Interviewer: The target is a cupin from an uncultured Caudovirales phage.

Target sequence: MIYCDIENTDYLIRAFDDSIDPMELKWHRDDEDRLIVSLDETDWQIQLEDKLPQNLNTAVFISRGEWHRVIKGTGELRVKIIKSHGFDK

Starting binder: NESFEEVVAKILAKIKESARKNRAKNEEEEETVILRINVGGEEREFRLPAMSAEEALEILKALIEALKEDPEKVIEALEEFAKEFEER

Folding the sequences together gives this model.
Amino acid sequence: MIYCDIENTDYLIRAFDDSIDPMELKWHRDDEDRLIVSLDETDWQIQLEDKLPQNLNTAVFISRGEWHRVIKGTGELRVKIIKSHGFDK
Amino acid sequence: NESFEEVVAKILAKIKESARKNRAKNEEEEETVILRINVGGEEREFRLPAMSAEEALEILKALIEALKEDPEKVIEALEEFAKEFEER
């Protein structure tokens, strides 16, 4: 897997490979906060626990430990991930 | 379709242009950002000129595409750029 990010005191933005991991389509949780948004216009969605599916054309915040899944749309999904500062790892 | 070398040159040009714009606005001190690249678990860090979140996003969009094609050449170009940046 390839990723790159840019960070300073105000922001962190991370880009991943343009293929999404199939595990993202299953309910799962992560050990760090994430802000996710699609690079391109998309009909793919993300669903957080106990919430309705959300559009990925605007940024979606996912707290660490929060269950979520990506809901497959048409075409491929390319995403940017922005993480908050203060990672424990 | 653009050649790989043209893509890499555009990435570096965007970094330089962002640096010029931010320095023109911020006269008191040079801030920087940290670029990290992870390929197959190997992580590299580069100190780059300050840039806005919008500029960073634009650069990362292009960078991920270049890294998919030839990550070693991208890293070499960034190492050379980072050296020149520090020597200024």

Designer: All structures and binding effects here are predictions from evaluating modelled interfaces, not measurements.

Interviewer: What does I34->K/K68->Y do to the binder?

Designer: It is predicted to be neutral, so the starting design remains the running best. Strand position 34 hydrogen-bonds to target E7 through its backbone, which lysine does equally well. Helix position 68 only grazes target I2 and D17 with either side chain.

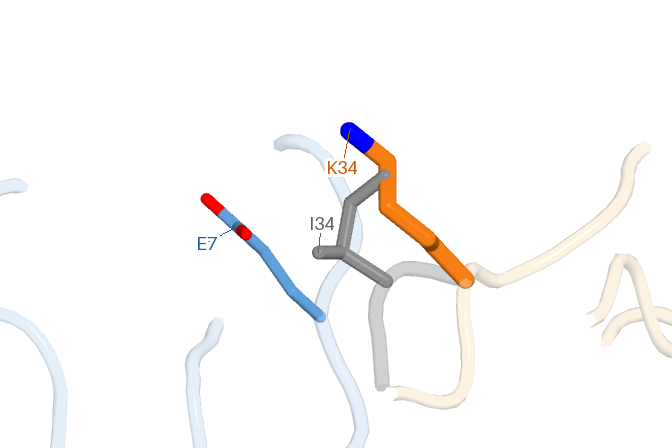
Binder mutation I34->K beside target E7, with the old side chain gray, the new one orange and target residues blue. Only one of the repeated predictions is pictured each time, with dashes for its possible hydrogen bonds; the text follows the consensus of the predictions, so the two can differ.

Interviewer: And K61->E, in the second helix?

Designer: That is predicted to boost binding and becomes the running best. K61 has no steady partner, whereas E61 rests against target R78, where a negative charge plausibly fits better. Binder K68 also gains a salt bridge to target E76, though binder I64 loses target Y3.

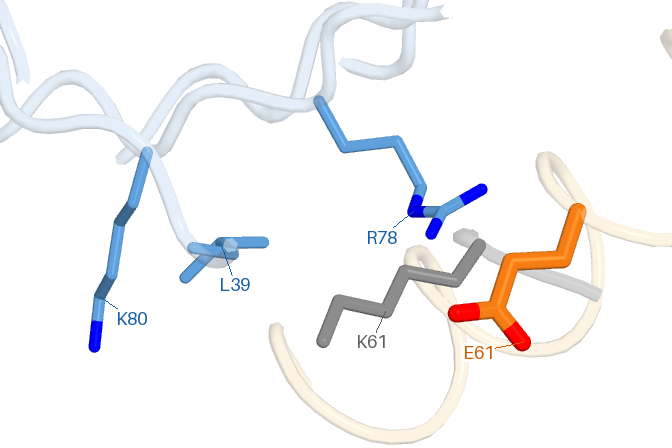
K61->E with target L39, R78 and K80.

Interviewer: What about N38->H/A53->E?

Designer: This variant is more likely to bind, by the model, and both mutations carry forward. H38 keeps the backbone pairing and packing with target Y3 and makes a side-chain hydrogen bond to it. On the helix, E53 retains target I13 and trades Y11 for a salt bridge to K80, while binder M51 and S52 lose their hydrogen bonds to Y11. Charge pairing may help, but the mutations' contributions can't be separated here.

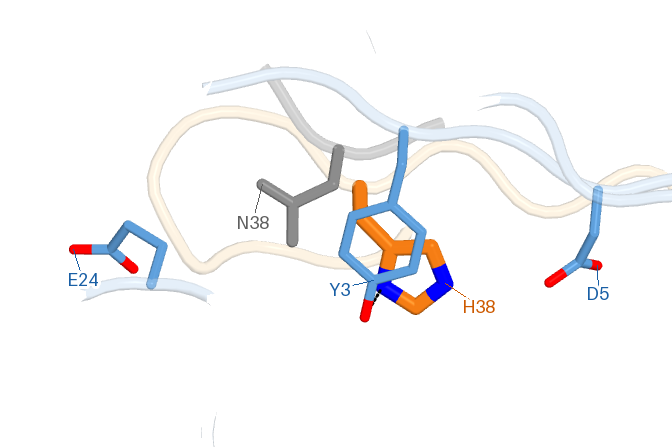
N38->H with target Y3, D5 and E24.

Interviewer: How does L35->F/A56->F fare?

Designer: It is predicted to weaken binding greatly and is dropped. Both rings touch target I6, and F35 also reaches C4 and D5, but binder L60 loses target D5, I6 and I13. The added bulk probably crowds that leucine out.

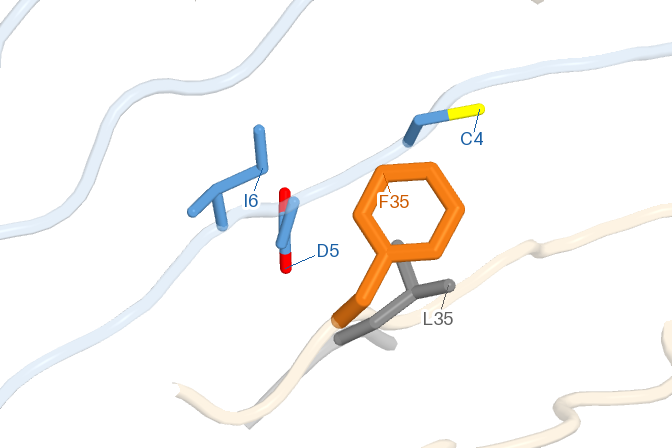
L35->F with target C4, D5 and I6.

Interviewer: And V39->A/A56->S?

Designer: Binding is predicted to be essentially unchanged, and the running best stays. Shortening strand residue 39 loosens its contact with target I2, while S56 touches target I6 and I13. Both changes seem tolerated, unless their effects cancel.

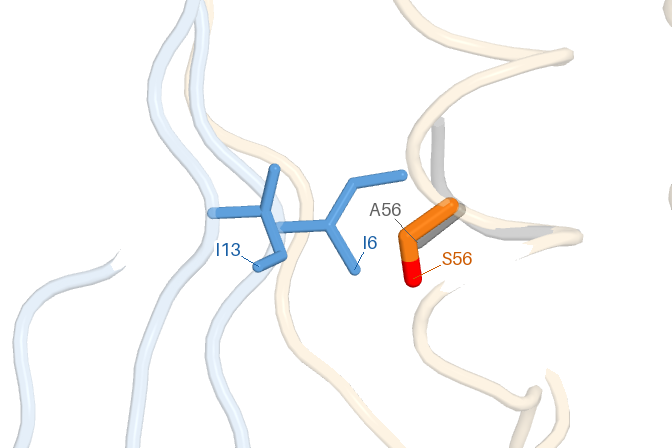
A56->S with target I6 and I13.

Interviewer: What happens with L60->K/I64->N?

Designer: The variant is far less likely to bind, by the model, and is discarded. In the running best, L60 covers target C4, D5, I6 and I13, and I64 meets C4, A15 and D17. The variant has no reliable modelled placement, so new contacts can't be read. Burying charged and polar groups against this largely hydrophobic patch is probably costly.

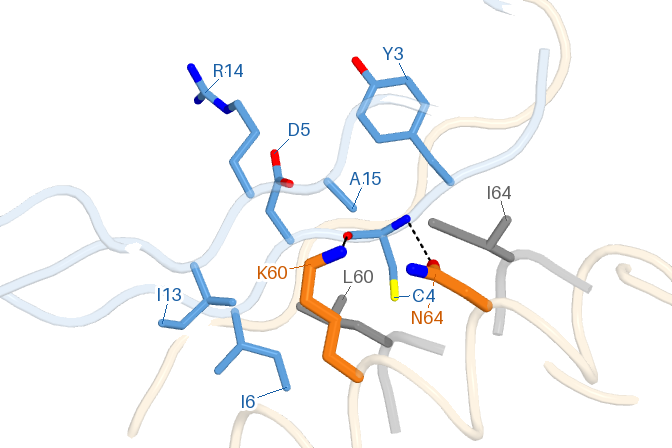
L60->K/I64->N with target Y3, C4, D5, I6, I13, R14 and A15.

Interviewer: How about A56->I/K68->R?

Designer: This pair is predicted to strengthen binding and gives the new running best. A56 touches only target I6, while isoleucine spans I6, Y11 and I13. R68 gives up target I2 but forms salt bridges to both D17 and E76, where lysine in the preceding design bridges only D17. Fuller packing, broader charge pairing or both could outweigh the few contacts lost nearby.

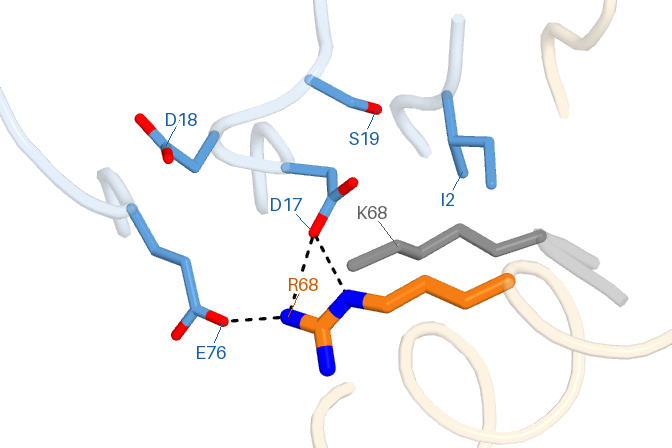
K68->R with target I2, D17, D18, S19 and E76.

Interviewer: What does R36->Y do on the strand?

Designer: Its predicted effect is neutral, so arginine stays. Tyrosine loses the salt bridges to target D5 and E7, but lies against both and keeps the backbone bond to D5. Packing apparently can substitute for charge here.

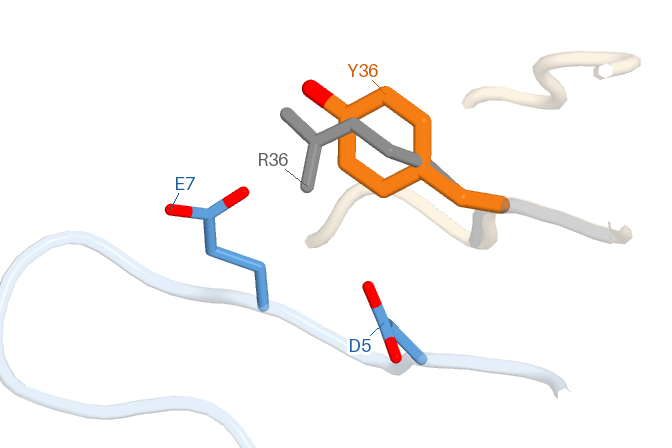
R36->Y with target D5 and E7.

Interviewer: And R36->H/R68->Y?

Designer: That is predicted to diminish binding and isn't kept. H36 touches target D5 and hydrogen-bonds to E7, and Y68 rests on target D17, but both positions lose their salt bridges. Since tyrosine at 36 is tolerated, I suspect the loss of R68, though histidine may contribute.

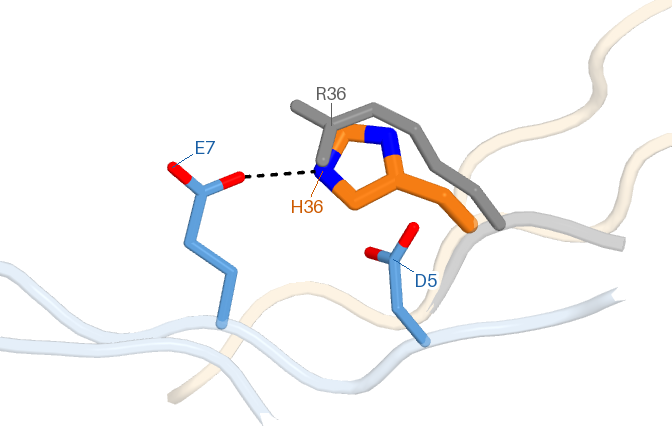
R36->H with target D5 and E7.

Interviewer: What comes of H38->F/I56->A?

Designer: It is predicted to be deleterious, so the running best holds. F38 preserves histidine's backbone bond and packing with target Y3. A56 keeps target I6 but loses Y11 and I13, and binder R68 packs less against target D17. The smaller residue at 56 is the likelier cause, though it isn't isolated.

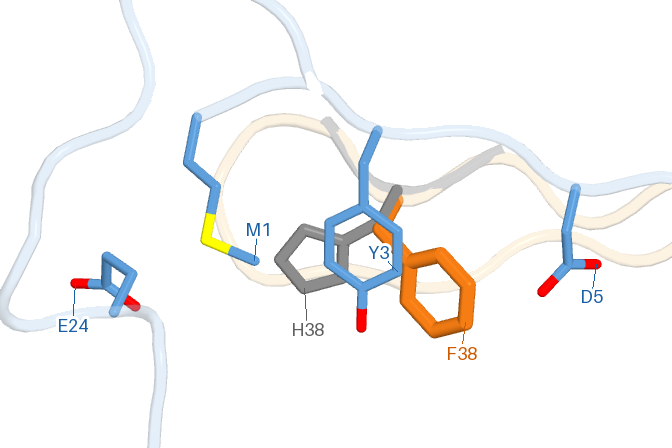
H38->F with target M1, Y3, D5 and E24.

Interviewer: And V39->I/I59->P?

Designer: The pair is predicted to diminish binding sharply and is dropped. Like valine, I39 only brushes target M1 and I2. P59 loses isoleucine's contact with target I6, and binder I56 and L57 lose target Y11 and I13, respectively. Proline lacks a backbone hydrogen-bond donor and probably distorts the helix.

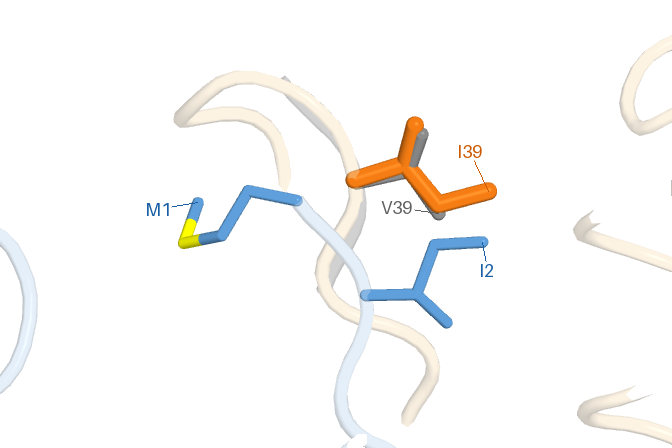
V39->I with target M1 and I2.

Interviewer: How does L35->H/I64->M compare?

Designer: It is less likely to bind, by the model, and is set aside. M64 keeps target C4, A15 and D17 and adds I2. H35 still touches target I6, but a polar ring may suit that hydrophobic neighbour poorly. Binder E53 and L57 also lose target I13.

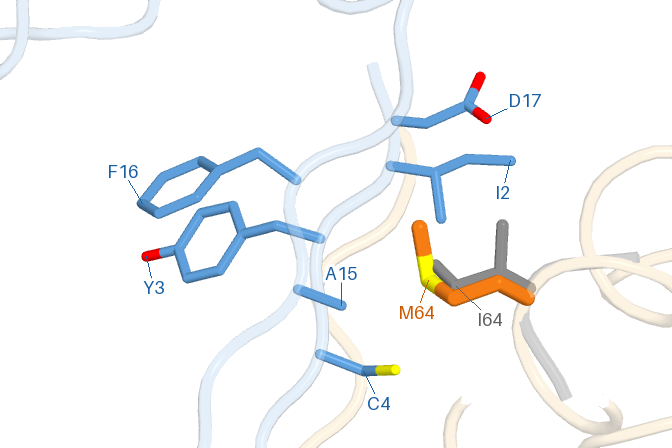
I64->M with target I2, Y3, C4, A15, F16 and D17.

Interviewer: What about E53->H/I56->V?

Designer: Those mutations are predicted to weaken binding, and neither is kept. H53 loses the salt bridge to target K80 and only skims Y11 and I13. The shorter V56 holds target I6 and I13 but misses Y11. Either loss could matter.

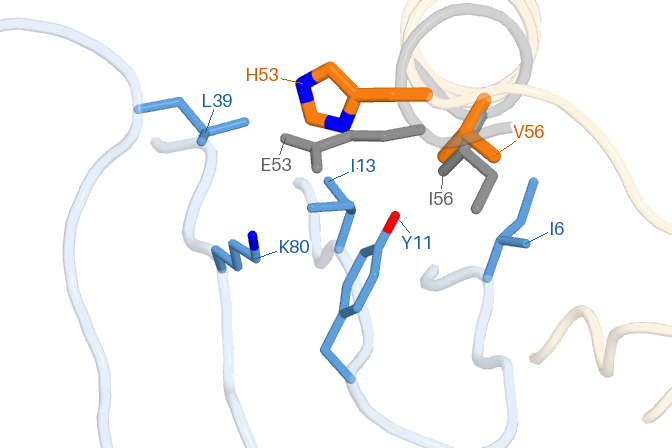
E53->H/I56->V with target I6, Y11, I13, L39 and K80.

Interviewer: And I37->F/L57->F?

Designer: This variant is predicted to be strongly deleterious and is discarded. F37 gains packing on target C4, while F57 leaves target I13 for L39 and R78. Binder G40 loses its backbone bond to target M1, and binder R36 its salt bridge to target D5. The rings may push the strand and helix out of position.

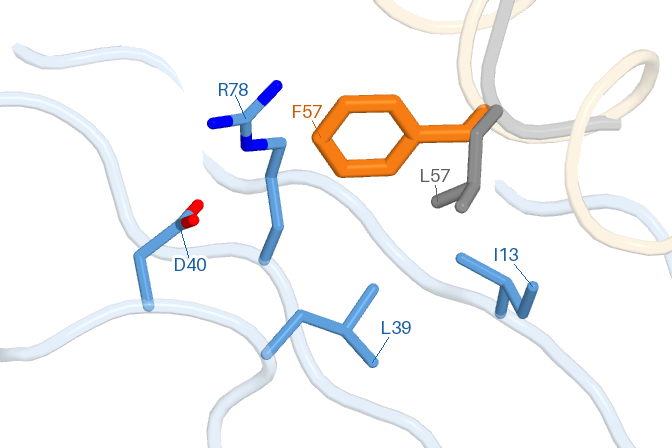
L57->F with target I13, L39, D40 and R78.

Interviewer: What does E53->N do?

Designer: It is predicted to diminish binding, so glutamate stays. Asparagine hydrogen-bonds to target Y11 but loses the packing on I13 and K80 and the K80 salt bridge. As a single mutation, it supports the value of glutamate's reach and charge.

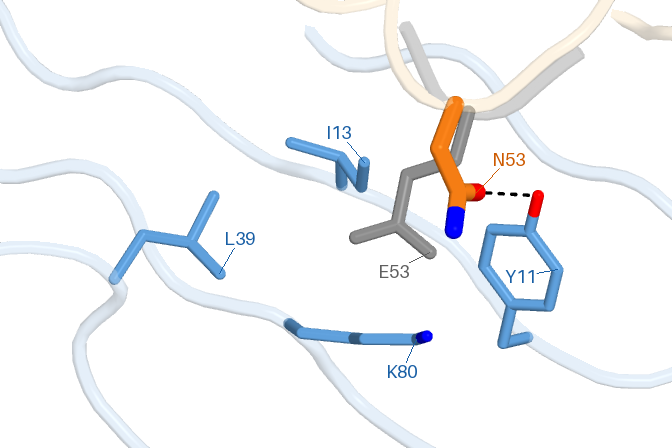
E53->N with target Y11, I13, L39 and K80.

Interviewer: And R36->A/M51->W?

Designer: The variant is much less likely to bind, by the model, and isn't kept. A36 retains the backbone bond to target D5 but loses the salt bridges to D5 and E7, without tyrosine's compensating packing. In the loop, W51 presses on target I6, which methionine hardly reaches. Its bulk may also hurt, but the contacts don't settle that.

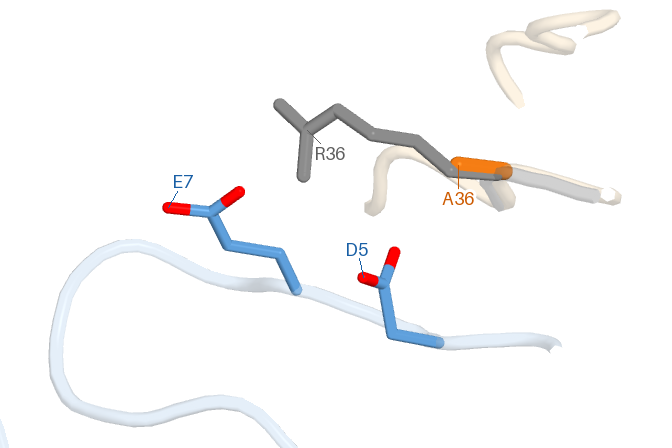
R36->A with target D5 and E7.

Interviewer: Which design is best overall?

Designer: The one carrying N38->H/A53->E/A56->I/K61->E/K68->R. It is predicted to bind far better than the starting design, with a confidently modelled interface.

Its sequence: NESFEEVVAKILAKIKESARKNRAKNEEEEETVILRIHVGGEEREFRLPAMSEEEILEILEALIEALREDPEKVIEALEEFAKEFEER

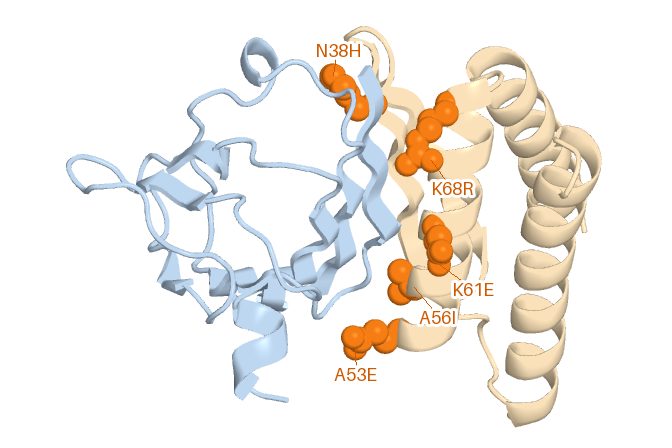
The final complex, with the target pale blue, the binder pale orange and side chains that differ from the start as orange spheres.

Interviewer: What does this target want from a binder?

Designer: The predictions favor a strand whose backbone at 34, 36, 38 and 40 pairs with target E7, D5, Y3 and M1. Binder position 36 suits a large side chain, arginine or tyrosine, over target D5 and E7, and H38 rests on target Y3.

Alongside, they favor aliphatic residues, binder L35, I56, L57, I59, L60 and I64, covering the patch formed by target C4, I6, Y11, I13 and A15. Around it, they favor complementary charges: binder E53 for target K80, E61 near target R78, and R68 for target D17 and E76.

They disfavor variants that put bulky rings or polar groups into the packed core, or proline into the helix, although small serine at 56 is tolerated in place of alanine. Most of that evidence comes from paired mutations, so the pattern is firmer than any one residue's share.